The target was a regulatory protein from Nocardiopsaceae, possibly a single domain of it: MRSIPVDTSQMVFIAAGSPRPKVKDRQTGEIKYNADGSPMWQLKVLAQVEDNDAETLLVSFPATNAITARLGTPLTVQGLTAIPWETNGRHGVAFSASSIAPLDLRRAAE

The starting design was an 86-residue minibinder: NNYEDDDLFYANVKDSKGKRVFVVLVHFRKDGKWYNLIFLIRGGKIVPFGVEVKGKQSEKELHDFLKDFLEKKGLDAKKMKLKKRN

Predicted starting complex, target first:
Amino acid sequence: MRSIPVDTSQMVFIAAGSPRPKVKDRQTGEIKYNADGSPMWQLKVLAQVEDNDAETLLVSFPATNAITARLGTPLTVQGLTAIPWETNGRHGVAFSASSIAPLDLRRAAE
Amino acid sequence: NNYEDDDLFYANVKDSKGKRVFVVLVHFRKDGKWYNLIFLIRGGKIVPFGVEVKGKQSEKELHDFLKDFLEKKGLDAKKMKLKKRN
Repeated sequence: MRSIPVDTSQMVFIAAGSPRPKVKDRQTGEIKYNADGSPMWQLKVLAQVEDNDAETLLVSFPATNAITARLGTPLTVQGLTAIPWETNGRHGVAFSASSIAPLDLRRAAE
Repeated sequence: NNYEDDDLFYANVKDSKGKRVFVVLVHFRKDGKWYNLIFLIRGGKIVPFGVEVKGKQSEKELHDFLKDFLEKKGLDAKKMKLKKRN
């Protein structure tokens, strides 16, 4: 199993950094693009799941324009997937989302 | 603007019924003044608060500030462990 859908219904997401373009190659600065032609971005996100300690995740997502997500902004994260990887005895999980947007606090507070 | 001047902290505390409340604290400078932005999060509901403070606060000062703030809200923060974004 290469990609695992993540159930976000019991999760809280907080911007833990600024969105940055995802690069293919750090030497050239070439931007990675989604299959639909949108630029790919990365954002550090603090994720809290029920009783677990919060974790900082690095989430990749496509967006036509840079989202405005100041440090501490609550976020809506849609289509979150976990992509396990293993290389040279090291392993980890990469995260990808279909979209990330600032949470509408007016609606969340109602 | 660059986020390395801002600090993000978080903790878990209990309400009066023993239910977990997730707390996020952002300590930041804007227009020459220092602020603490606090989110109380329980059951997916987010309640924000903003408080101006006298200056840049150390981690100990932020811990003491948040503990006092939460206790004034009726939350049990006696065993709170404030964690910093890594």

The site centred on the target's strands, where V12, I14 and L46 offered hydrophobic surface beside polar Q48. Target loops added nonpolar A54, L71 and P74, basic R70, and acidic E50, D51 and D53. The binder covered this surface with four strands and nearby loops.

All structures and binding changes were computed rather than measured, and reflect how a structure prediction rated each variant's interface. Each mutant was made from, and compared with, the best design so far, called the template.

## Mutant 1: R85→V

R85→V greatly improved predicted binding and was kept. In a binder loop, arginine had touched target A16 and L71 and hydrogen-bonded to the A16 backbone. Valine lay against target L46 instead, while binder L8 gained contact with target I14, and binder F22 with L46. A compact hydrophobic residue probably suited this patch better than a long, charged one, although binder K83 lost its salt bridge to target D53.

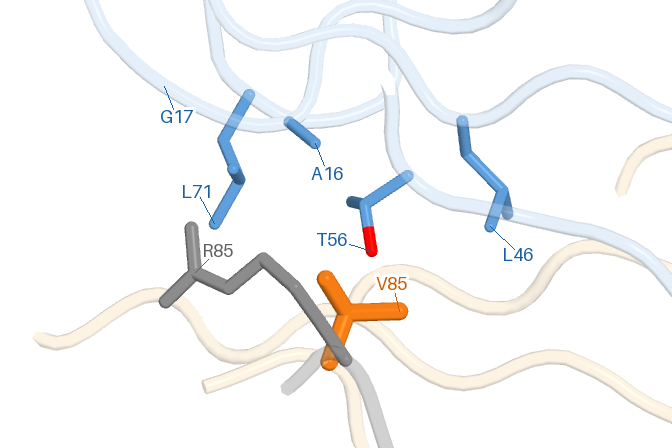
R85→V near target A16, L46 and L71, with the old side chain gray, the new one orange and target residues blue. In every panel, a dashed line is a polar contact in that particular model; the text follows the consensus of the predictions, so the two can differ.

## Mutant 2: Y3→F, I46→V

With Y3→F and I46→V, predicted binding was essentially unchanged, and the template stayed. Either ring at loop position 3 met target R70. On the fourth strand, valine still touched target P74 and also reached L103, L105 and the A108 backbone, without net benefit.

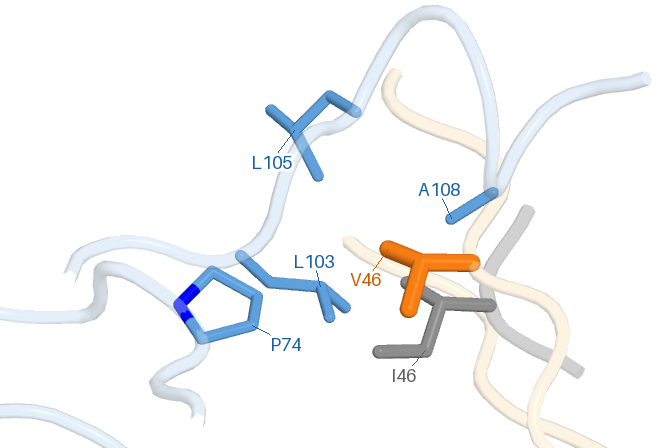
I46→V with target P74, L103, L105 and A108.

## Mutant 3: R20→S, K30→E

R20→S and K30→E, both on the second strand, were predicted to strengthen binding and entered the template. Serine gave up arginine's hydrogen bonds to the backbone of target E50, D51 and N52 but still touched D51. Glutamate formed a salt bridge with target R70, where lysine had made no lasting contact. Charge complementarity plausibly helped, though neither mutation was tested alone.

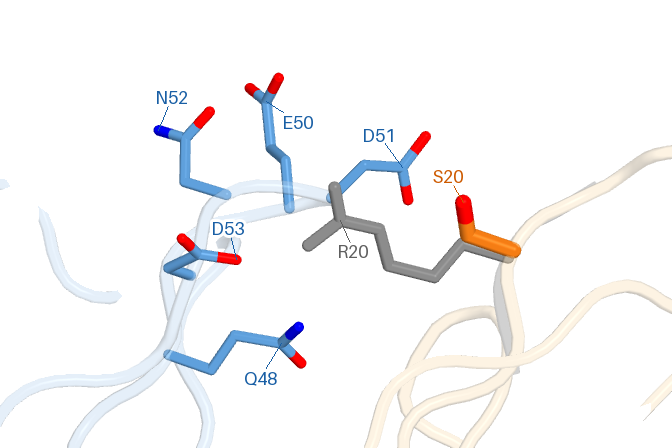
R20→S beside target E50, D51 and N52.

## Mutant 4: D6→M, L8→Y, I46→W

Combining D6→M, L8→Y and I46→W caused a large predicted loss, and the mutant was discarded. Aspartate had paired with target R70, leucine had touched I14, A16 and L71, and isoleucine had met P74 and L105. The mutant could not be placed reliably on the target, so a lost charge pair and crowding by the rings remain only possible explanations.

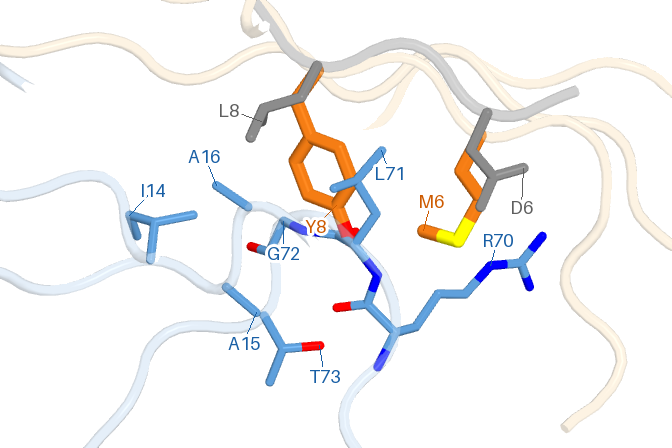
L8→Y and D6→M laid onto the template's pose, near target I14, A16, R70 and L71.

## Mutant 5: G44→T

Predicted affinity was higher with G44→T, which was carried forward. Glycine in this binder loop had made no persistent contact, whereas threonine rested against target Q10 and V12. The added side chain apparently extended the interface over unused surface.

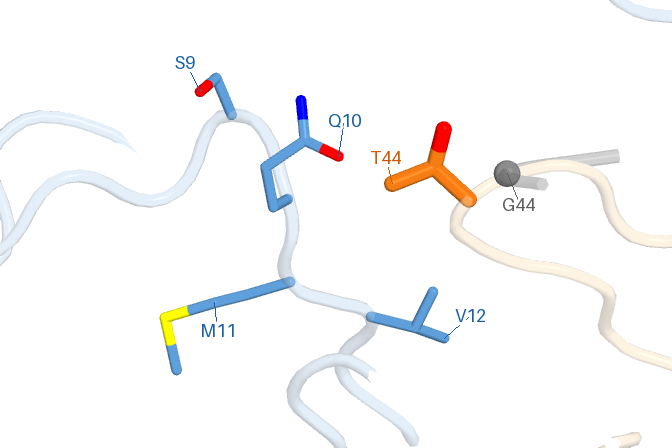
G44→T beside target Q10 and V12.

## Mutant 6: N86→D

N86→D made no clear difference to predicted binding and was not kept. Both versions of the binder's terminal residue made a backbone hydrogen bond with target K44, suggesting that the side chain mattered little.

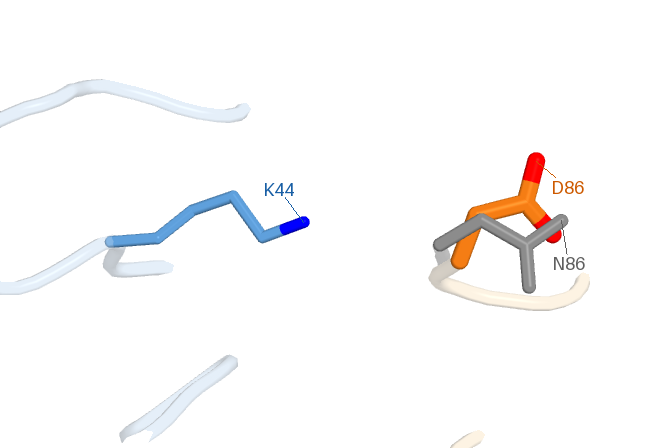
N86→D with target K44.

## Mutant 7: I46→A

I46→A was predicted to destabilize the complex severely, so isoleucine stayed. Alanine still touched target P74 but no longer reached L105. Elsewhere, binder D6 lost target R70 and L71, and binder L8 lost I14. Since valine had been tolerated in mutant 2, a medium-sized branched side chain here may help seat the whole sheet.

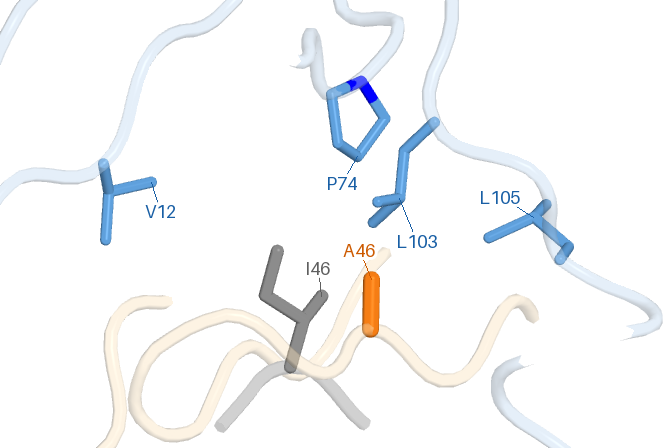
I46→A among target V12, P74, L103 and L105.

## Mutant 8: Y3→F, Y10→A, R29→G

Together, Y3→F, Y10→A and R29→G reduced predicted binding and were rejected. On the first strand, tyrosine 10 had covered target L46 and A54, whereas alanine only grazed L46. Position 29 lost its backbone hydrogen bond with target R70, while phenylalanine preserved position 3's contact. The two truncations were the likelier causes, but their effects could not be separated.

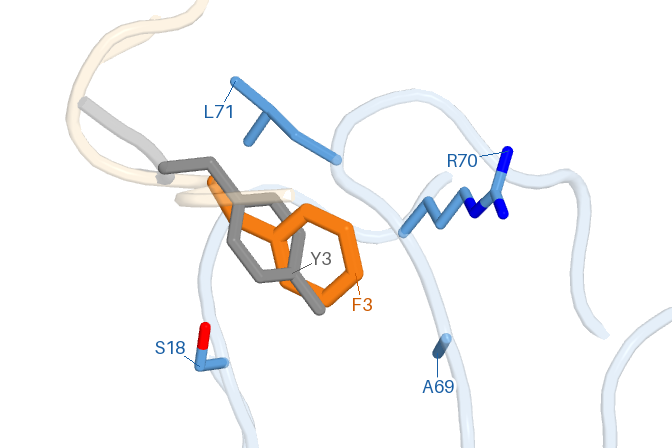
Y3→F near target R70 and L71.

## Mutant 9: N1→G

N1→G left predicted affinity about the same, and the template stood. Neither residue at the binder's amino terminus engaged the target consistently.

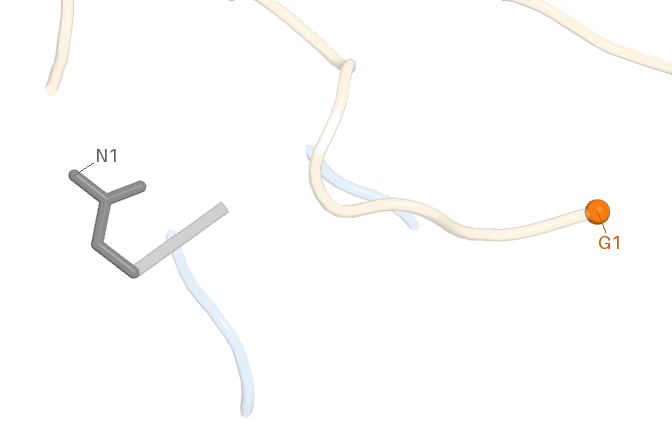
N1→G, with the old binder laid onto the new pose and no target residue near enough to draw.

## Mutant 10: N12→Q, V85→I

The pair N12→Q and V85→I was predicted to be neutral and was not adopted. Asparagine had skimmed target Q48 and the nearby loop, while glutamine hydrogen-bonded to the D51 backbone. Isoleucine retained valine's contact with target A16 but not L46, so position 85 seemed to accept either branched hydrophobic residue.

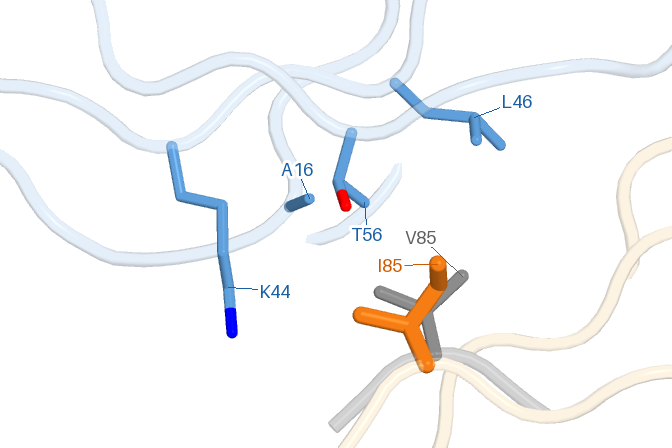
V85→I near target A16 and L46.

## Mutant 11: K83→P

K83→P brought no clear predicted gain or loss and was set aside. This loop lysine had only brushed target D53 in the template, which may explain why losing the contact cost little.

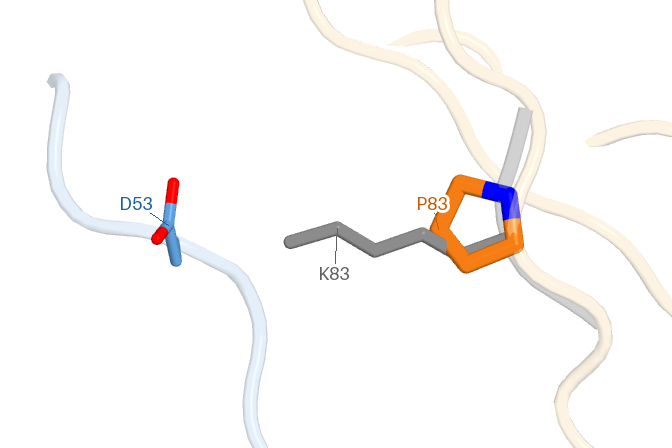
K83→P with target D53.

## Mutant 12: T44→I

Predicted binding held steady with T44→I, and threonine remained. Both side chains lay against target Q10 and V12, suggesting that their shared branched shape mattered more than threonine's hydroxyl.

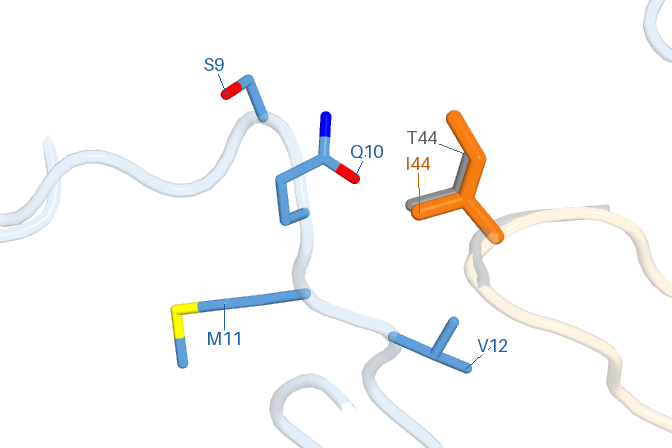
T44→I beside target Q10 and V12.

## Mutant 13: Y10→V, F22→L

Predicted affinity was far lower with Y10→V and F22→L, and neither was kept. Valine retained target L46 but lost A54. On the second strand, leucine retained target Q48 and A54 but lost L46. The aromatic rings probably covered this patch more fully than the smaller residues could, though their separate contributions were unresolved.

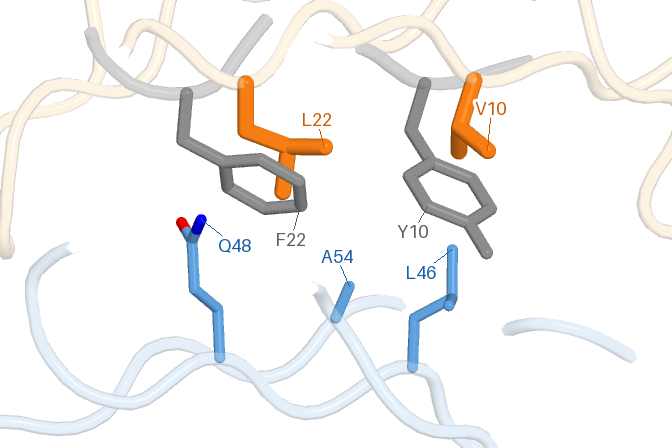
Y10→V and F22→L over target L46, Q48 and A54.

## Mutant 14: Y3→F, D7→E, S20→N

Y3→F, D7→E and S20→N produced a predicted gain, and this mutant became the template. Position 3 still met target R70, and position 7 remained at the fringe of target L71. Asparagine leaned against target D51, to which serine had hydrogen-bonded, and binder N12 gained a hydrogen bond to target Q48. These small shifts did not clearly explain the gain.

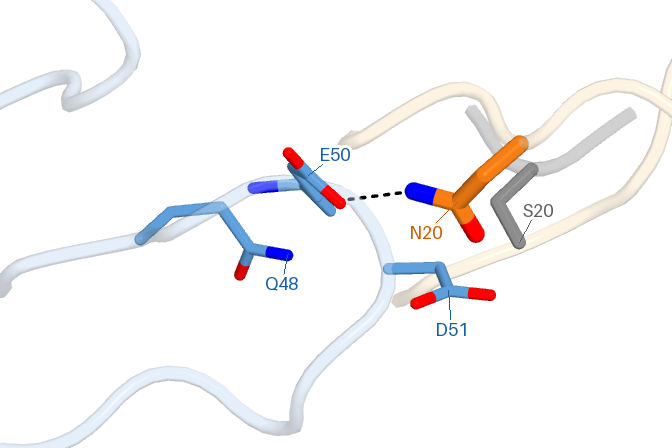
S20→N near target Q48, E50 and D51.

## Mutant 15: F3→E, V26→I, Q57→M

After F3→E, V26→I and Q57→M, predicted binding was much the same, so the template was retained. Position 3 still touched target R70, and position 26, on the second strand, still touched target G72. Loop position 57 stayed out of the interface.

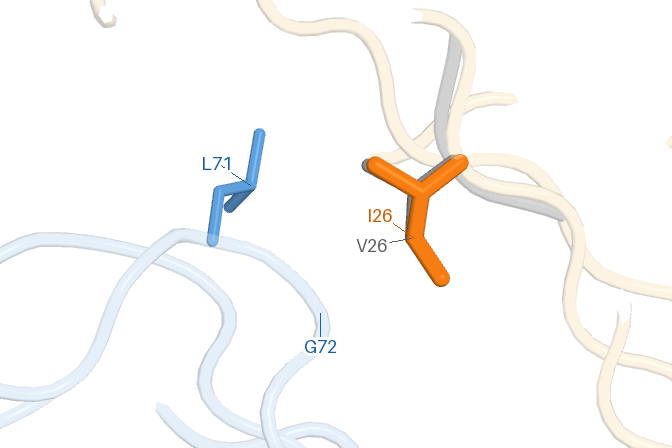
V26→I beside target L71 and G72.

## Mutant 16: E7→G, N20→P, F22→L

E7→G, N20→P and F22→L were predicted to weaken binding sharply and were dropped. Position 7 remained marginal, proline lost the contact with target D51, and leucine again failed to reach target L46. Both mutants containing F22→L fared poorly, but glycine and proline can also disrupt strands, so no single mutation could be blamed.

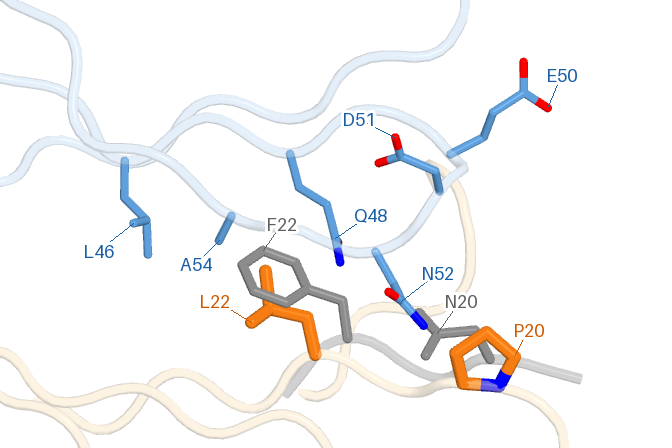
F22→L and N20→P near target L46, Q48, D51 and A54.

## The final design

Mutant 14 was the best design overall: NNFEDDELFYANVKDSKGKNVFVVLVHFREDGKWYNLIFLIRGTKIVPFGVEVKGKQSEKELHDFLKDFLEKKGLDAKKMKLKKVN

It carried Y3→F, D7→E, R20→N, K30→E, G44→T and R85→V. Its interface was confidently modelled, and its predicted binding was far better than that of the starting design.

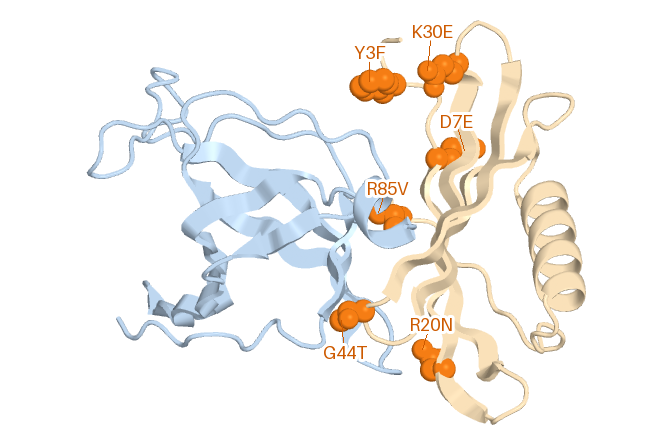
The final complex, with the target pale blue, the binder pale orange and side chains that differ from the start as orange spheres.

The predictions favored a hydrophobic sheet face on the binder. This meant aromatic residues at positions 10 and 22 over target L46 and A54, leucine at 8 against target I14 and L71, and isoleucine or valine at 46 against target P74. In the binder's loops, compact branched residues were preferred at 85, near target L46, and at 44, near target V12. At the edges, the best design placed acidic residues at 6 and 30 beside target R70, and a neutral polar residue at 20 beside target D51.

The predictions argued against arginine at binder position 85, glycine at 44 and alanine at 46. With less certainty, because the mutations came in groups, they also disfavored shrinking the rings at 10 and 22, adding bulky rings at 8 and 46, and putting glycine or proline into the contacting strands.